User: How does a nanobody grip a site that mixes greasy helical side chains with aromatic and charged ones on neighbouring loops and strands? The target is a DUF3006 domain-containing protein.

Target: MKSYMTIDRIEGKFAICELEFISTEQSAEVDYWERDTEMIDVPTAMLKDPEQGDVFMVEHEKETLYRIYGKDNEEKRRRIEALKAIMG

Starting nanobody: QVQLQESGGGLVQAGGSLRLSCAASGTIIFLLIAGWYRQAPGKERELVASIIARIRIKYADSVKGRFTISRDNAKNTVYLQMNSLKPEDTAVYYCAVRVILGGILIPSRPYWGQGTQVTVSS

Predicted starting complex, target first:
């Protein structure tokens, strides 16, 4: 499935990522902080300039990544705006 | 890093009350989501109550009217007031939170507590 993946943190040569188990097509129905997710380790060499909080679009089955499409800065901005609305 | 300190579990007679506390510490700007989950022996973990920001509160049907979730933003602490306790409420109770960390305005991954035992005797 095609999903979003968020960088939680960088630890040495690995990005510790939160992988979403809902497709990007269905994601508008569920606030991103309420989605089912799993933590996975991704070598930073597979990511372009990964930083904490970056949102990537990926293709996966279960916890296995098949493809990394790159950063989705528009989705990151949308998530930041949604968060600001909740904080008040 | 976020650390959770759970407290308030224990043994209580049916009809009694307990108040669970979950204090989050770390470089926290905002406690975004907090929830209480429980797992009884031989059962799957279930959501008991959750609070998103200050507005969206959810309860399991089995606890509505008896349990109240609340939060103290100044202390980054979440509470579960449990009244009219029943033997069926016996379980390990887990706190889970997502926070906004210092330095970045994005939600964290979920952080889980170690759990606290609640035992309700007949």
């Amino acid at each position: 499935m095609k999903s979003y993946m968020t960088i939680d943190r960088i630890e040495g040569k690995f990005a510790i990522c939160e992988l979403e188990f809902i497709s990007t097509e269905q994601s508008a129905e569920v606030d991103y902080w309420e989605r089912d997710t799993e933590m996975i380790d991704v070598p930073t060499a597979m990511l372009k300039d990964p930083e904490q909080g970056d949102v990537f679009m990926v293709e996966h089955e279960k916890e296995t990544l098949y493809r990394i499409y790159g950063k989705d800065n528009e989705e990151k901005r949308r998530r930041i705006e949604a968060l600001k609305a909740i904080m008040g | 890093q976020v650390q959770l300190q759970e407290s308030g579990g224990g043994l209580v007679q049916a009809g009694g009350s307990l108040r669970l506390s979950c204090a989050a510490s770390g470089t926290i700007i905002f406690l975004l989501i907090a929830g209480w989950y429980r797992q009884a022996p031989g059962k799957e973990r279930e959501l008991v109550a959750s609070i998103i920001a200050r507005i969206r509160i959810k309860y399991a049907d089995s606890v509505k009217g008896r349990f109240t979730i609340s939060r103290d933003n100044a202390k980054n602490t979440v509470y579960l007031q449990m009244n009219s306790l029943k033997p069926e409420d016996t379980a390990v109770y887990y706190c889970a939170v997502r926070v906004i960390l210092g330095g970045i305005l994005i939600p964290s991954r979920p952080y889980w507590g170690q759990g606290t035992q609640v035992t309700v005797s007949s």

Reply: It has to cover nonpolar surface while leaving polar groups a partner or access to water. All structures and binding outcomes here are computed, not measured. Numbering runs sequentially along each chain, and every swap is made in the nanobody, on the baseline, meaning the best design so far.

User: Pro107 in CDR3 rests against the target's Tyr32 and Leu83. How would P107L change engagement?

Reply: It greatly strengthens predicted engagement and becomes the baseline. Leu107 keeps both partners and adds the target's Trp33, probably filling this hydrophobic patch more fully than proline's compact ring.

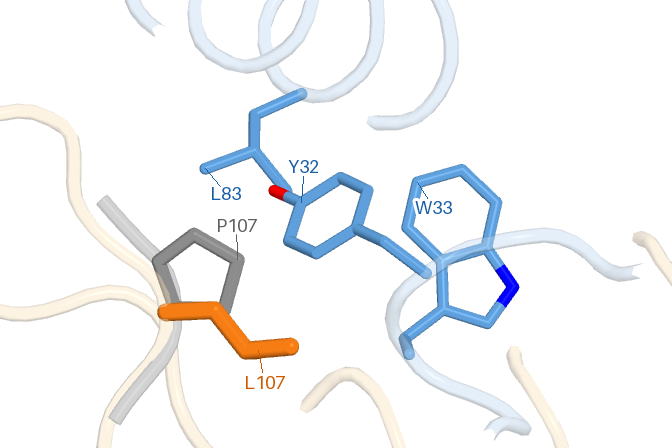
P107L beside target Tyr32, Trp33 and Leu83, with the old side chain gray, the new one orange and target residues blue. Each close-up shows one of several predicted models, with close polar atoms joined by dashes; the description keeps to bonds found in a majority of the models.

User: Ile52 touches target Glu34, Ile55 meets Trp33 and Ile86, Ile104 meets Gln52, and Ser108 has no steady partner. Would you keep I52T/I55G/I104S/S108T or drop it?

Reply: Drop it; predicted binding suffers. Thr52 only grazes Glu34, while Gly55, Ser104 and Thr108 make no lasting contact. Shrinking several isoleucines together plausibly uncovers too much surface, though no single swap can be blamed.

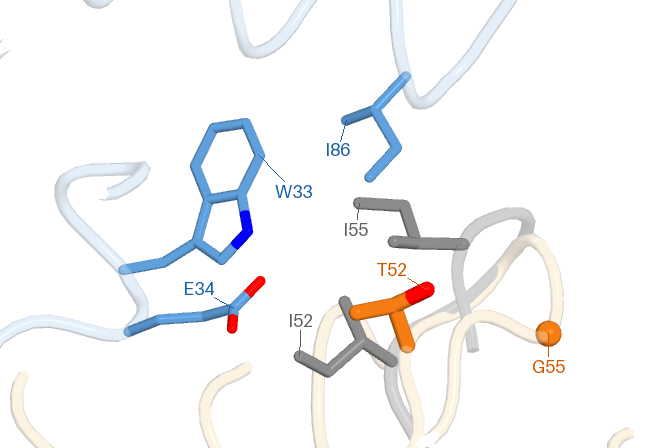
I52T and I55G near target Trp33, Glu34 and Ile86.

User: Arg54 hydrogen-bonds to the backbone of target Ile86, and Ile55 touches that residue and Trp33. Ile100 covers Leu83 and Met87; Leu105 covers Ile80 and Lys84. Is binding lost with R54S/I55V/I100L/L105V?

Reply: Yes, predicted binding declines. Leu100 and Val105 still lie on the helix, but Ser54 and Val55 lose touch, and the nanobody's Phe30 leaves target Met87. Thinner coverage may explain it, although the effects are entangled.

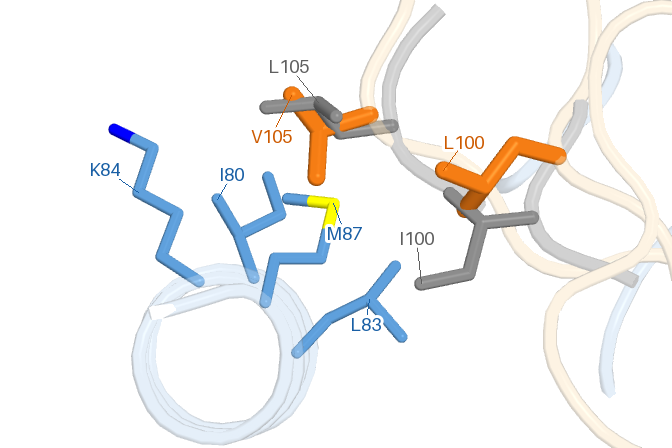
L105V and I100L against target Ile80, Leu83, Lys84 and Met87.

User: Ile29 touches target Met87, Ile33 meets Trp33, Ile52 meets Glu34, and Arg54 bonds to Ile86's backbone. Is binding worse or better with I29R/I33Y/I52L/R54D?

Reply: Better, by prediction, so this is the new baseline. Tyr33 spans the target's Trp33 and Glu34, and Leu52 bridges Trp33 and Ile86. Arg29 and Asp54 have no steady partners, but the nanobody's Ser50 and Arg56 now pair with Glu34 and Asp31, respectively. Closer packing around the tryptophan may contribute, though the swaps share the credit.

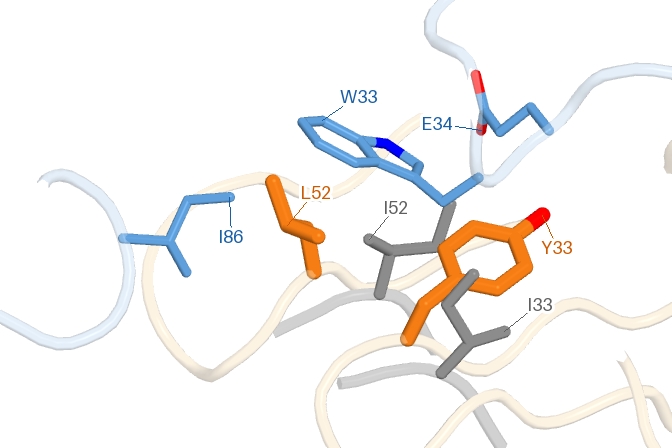
I52L and I33Y around target Trp33, Glu34 and Ile86.

User: Pro110 only brushes target Glu18 and Thr37. Is P110R likely to make the nanobody stickier?

Reply: No, predicted binding is about the same, and the baseline stays. Arg110 hydrogen-bonds through its backbone to Glu18 and also bonds to the target backbone at Trp33 and Arg35, while Ser50 releases Glu34. The new bonds may merely replace bonds to water.

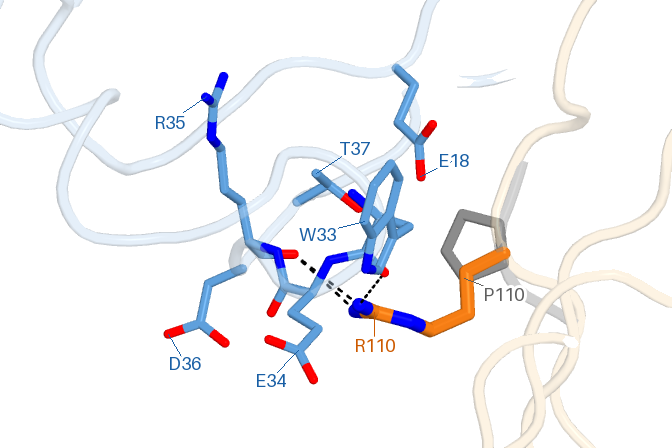
P110R near target Glu18, Trp33, Arg35 and Thr37.

User: Arg56 forms a salt bridge with target Asp31. Arg98 forms one with Glu18, besides packing against Trp33 and bonding to its backbone. How would R56S/R98H change engagement?

Reply: It sharply weakens predicted engagement. Ser56 loses contact, and His98 keeps only the Trp33 packing. Histidine is shorter and mostly uncharged, so it probably cannot replace arginine beside Glu18, though either swap could contribute.

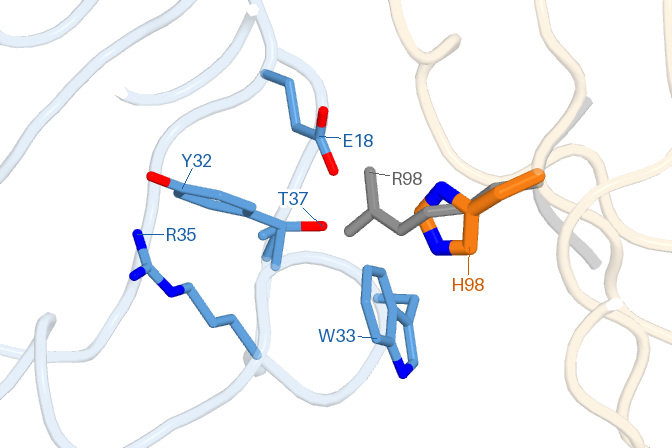
R98H among target Glu18, Tyr32, Trp33, Arg35 and Thr37.

User: Leu101 has no steady contact with the target. Would you keep L101Y or drop it?

Reply: Either way; predicted binding hardly shifts, so the baseline keeps leucine. Tyr101 hydrogen-bonds to target Asp8, but a bond at the interface's edge probably gains little over hydration.

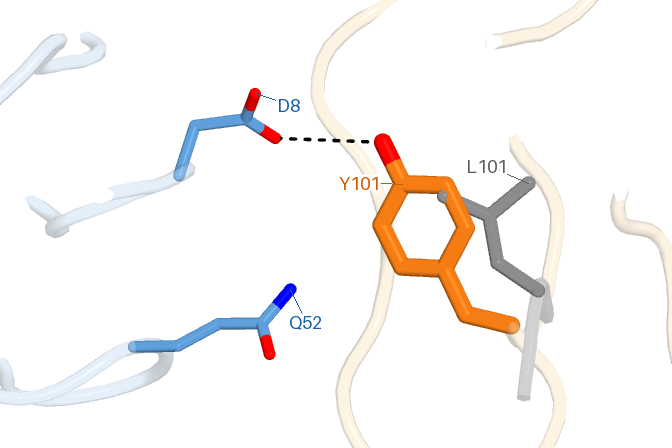
L101Y near target Asp8 and Gln52.

User: Tyr33 lies against target Trp33 and Glu34. Arg109 lies against Asp8 and Met39, close to the like-charged Arg9. Is binding lost with Y33F/R109N?

Reply: Yes, predicted binding falls steeply. Phe33 keeps the same packing, Asn109 retains only Met39, and Ser50's bond to Glu34 disappears. Arginine's reach toward Asp8 may outweigh the nearby repulsion, but the missing tyrosine hydroxyl could matter too.

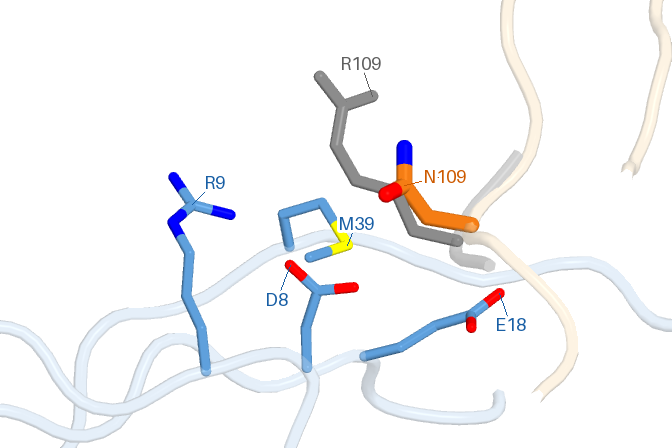
R109N near target Asp8, Arg9, Glu18 and Met39.

User: Ile100 sits on target Leu83 and Met87. Is binding worse or better with I100V?

Reply: Neither; the prediction is essentially unchanged, and isoleucine stays. Val100 keeps Met87 but no longer reaches Leu83. The nanobody's Leu107 also covers Leu83, which may make that loss affordable.

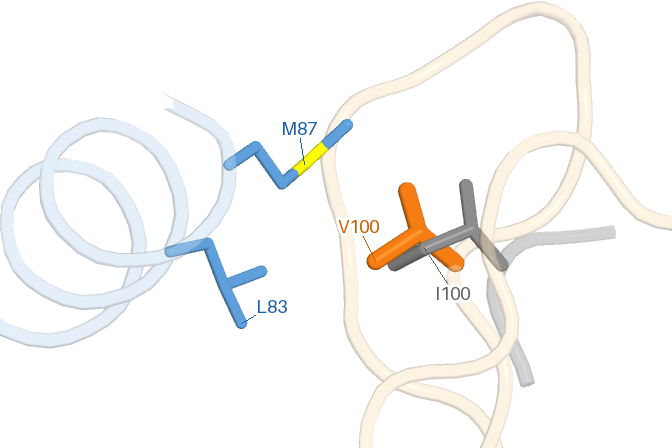
I100V beside target Leu83 and Met87.

User: Leu32 in CDR1 touches target Ile86. Is L32Y likely to make the nanobody stickier?

Reply: No, it is predicted to be far less sticky. The new tyrosine hydrogen-bonds to the target's own Tyr32 and touches Trp33, Leu83 and Ile86. However, the nanobody's Leu107 loses Trp33 and its Ile106 loses Gly53, suggesting that the ring crowds CDR3 out of position.

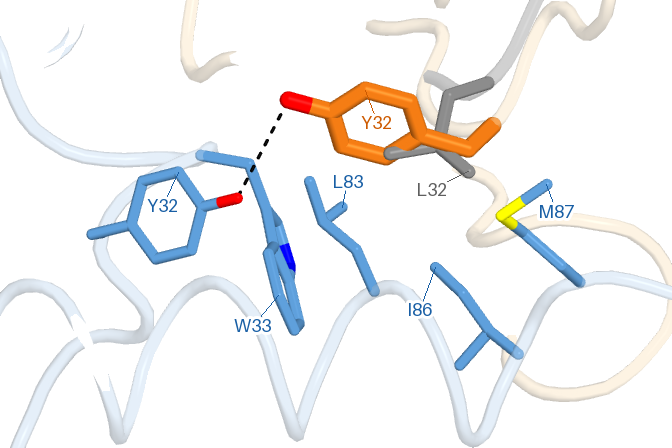
L32Y among target Tyr32, Trp33, Leu83, Ile86 and Met87.

User: Phe30 rests on target Met87, and Ile104 just grazes Gln52. How would F30I/I104D change engagement?

Reply: It greatly weakens predicted engagement. Ile30 still meets Met87 and Asp104 finds no partner, but Leu107 comes away from the target's Tyr32, Trp33 and Leu83. That loss probably outweighs a new salt bridge from Arg109 to target Asp8. Which swap displaces it is unclear.

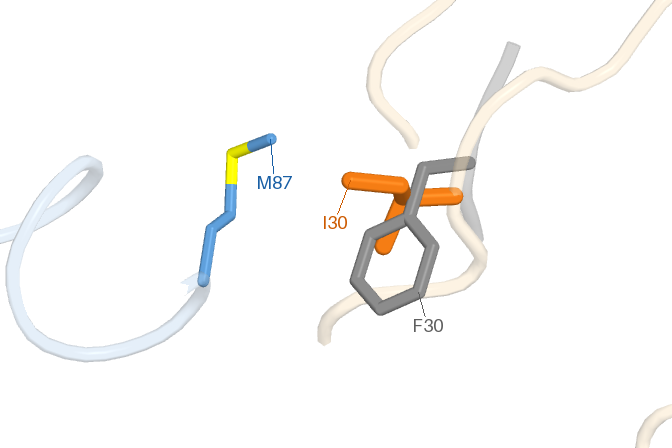
F30I beside target Met87.

User: Leu107 nestles among target Tyr32, Trp33 and Leu83. Would you keep L107F or drop it?

Reply: Drop it; predicted binding suffers. Phe107 keeps those partners and adds Ile86, but the nanobody's Leu32 loses Ile86 and its Phe30 loses Met87. The space appears to suit leucine, with proline underfilling it and phenylalanine displacing its neighbours.

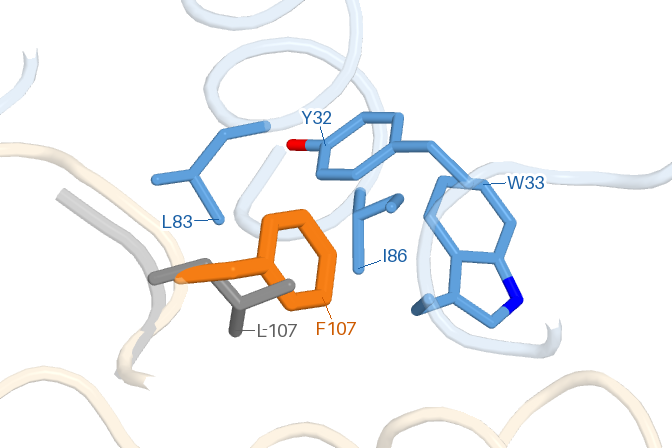
L107F among target Tyr32, Trp33, Leu83 and Ile86.

User: Phe30 covers target Met87, while Arg98 holds Glu18 and Trp33. Is binding lost with F30W/R98T?

Reply: Yes, predicted binding drops sharply. The complex has no reliably modelled arrangement, so new contacts cannot be described. Both designs that replace Arg98 fare badly, hinting that it is an anchor, but each includes another swap, here a bulky tryptophan.

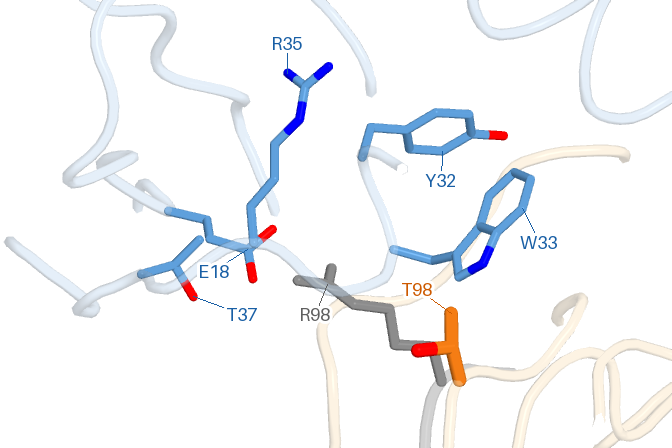
R98T with target Glu18, Tyr32, Trp33, Arg35 and Thr37.

User: Leu52 in CDR2 bridges target Trp33 and Ile86. Is binding worse or better with L52E?

Reply: Much worse, by prediction. Glu52 keeps both partners and even hydrogen-bonds to Trp33, but brings negative charge close to the target's Asp31 and Glu34. The nanobody's Tyr33 also loses Trp33. Repulsion and the cost of partly burying a carboxylate are the likely causes.

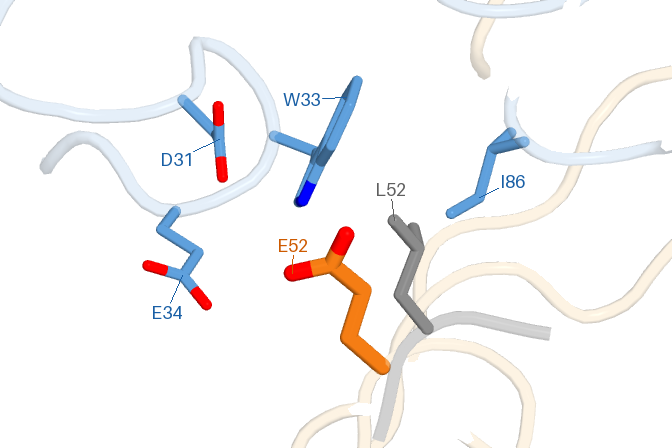
L52E near target Asp31, Trp33, Glu34 and Ile86.

User: Ser50 hydrogen-bonds to target Glu34, and Ile55 touches Ile86. Is S50I/I55L likely to make the nanobody stickier?

Reply: No, predicted binding is far weaker. Neither new side chain holds a contact, and Leu52 slips off Ile86. The serine's bond also vanishes with P110R at no apparent cost, so disturbed CDR2 packing is a likelier explanation, whichever swap causes it.

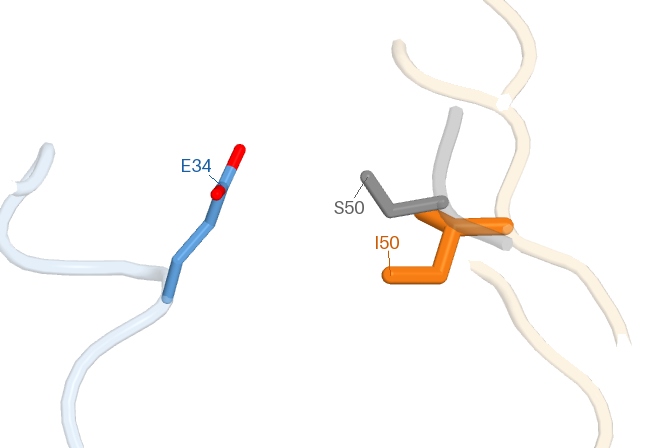
S50I near target Glu34.

User: Ile55 touches target Ile86, and Ile106 lies on Gln52 and Gly53. How would I55G/I106Y change engagement?

Reply: It strengthens predicted engagement and becomes the baseline. Tyr106 keeps the packing and adds hydrogen bonds to Gln52 and the backbone of target Asp8. Gly55 makes no contact, but the nanobody's Asp54 now meets Ile86 and its Lys58 meets Glu34, while Arg56 releases Asp31. Tyrosine's ring and hydroxyl plausibly suit this polar edge, although neither swap is tested alone.

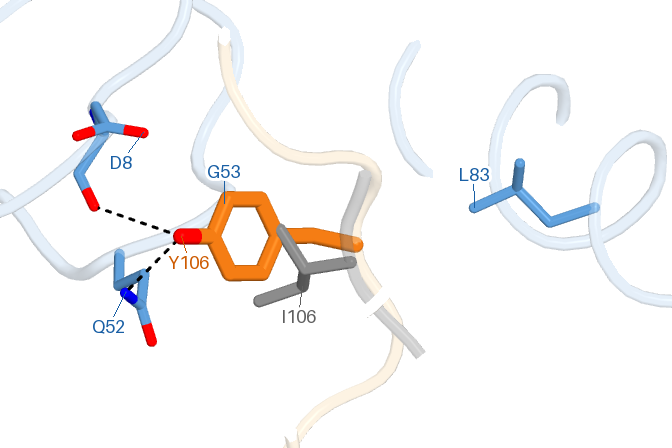
I106Y near target Asp8, Gln52, Gly53 and Leu83.

User: Ile104 brushes target Gln52, and Leu105 covers Leu83, Lys84 and Met87. Would you keep I104V/L105E or drop it?

Reply: Drop it; predicted binding suffers. Val104 settles against Gln52, but Glu105 has no steady partner, not even Lys84. Tyr106 gives up its hydrogen bonds and shifts onto the helix. A charge probably suits this greasy surface poorly, though the valine may also contribute.

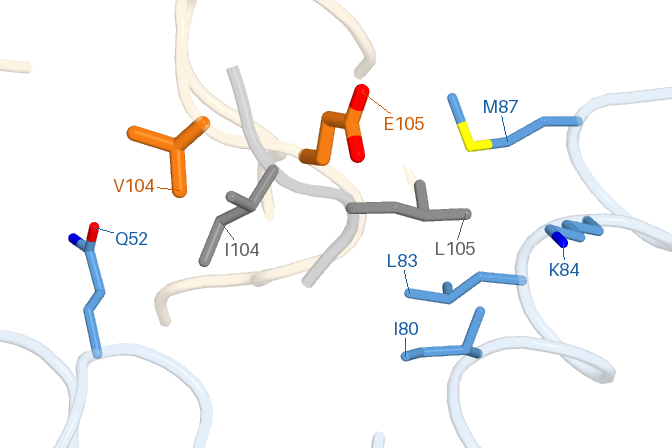
L105E and I104V near target Gln52, Ile80, Leu83, Lys84 and Met87.

User: Which design is best overall, and what does this target want?

Reply: The best carries I29R/I33Y/I52L/R54D/I55G/I106Y/P107L. Its predicted binding is far better than the starting nanobody's, and its interface is modelled with confidence.

Final nanobody: QVQLQESGGGLVQAGGSLRLSCAASGTIRFLLYAGWYRQAPGKERELVASILADGRIKYADSVKGRFTISRDNAKNTVYLQMNSLKPEDTAVYYCAVRVILGGILYLSRPYWGQGTQVTVSS

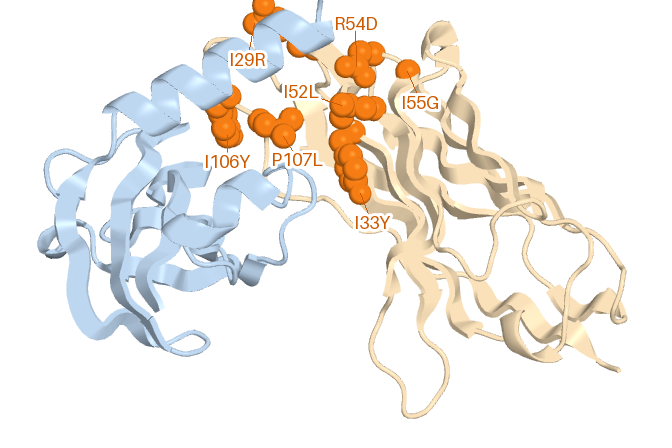
The final complex, with the target pale blue, the nanobody pale orange and side chains that differ from the start as orange spheres.

The predictions favor well-fitted nonpolar cover for the target's Tyr32, Trp33, Leu83, Ile86 and Met87. Single swaps support leucine at nanobody positions 107, 32 and 52, while position 100 accepts isoleucine or valine. Combined swaps suggest, less firmly, keeping Phe30, Tyr33 and Leu105.

Around that core, they favor long, positive nanobody side chains: Arg98 at the target's Glu18 and Trp33, Arg109 by Asp8 and Met39, and Lys58, which pairs with Asp31 and Glu34 in the final model. Small, polar Ser50 beside Glu34 and Tyr106 at the Gln52 edge complete the interface.

They argue against aromatic bulk at nanobody positions 32 and 107, and against negative charge at 52 and probably 105. Extra hydrogen bonds from 101 or 110 bring no predicted gain, and a new contact seems a poor trade when it displaces the packing around it.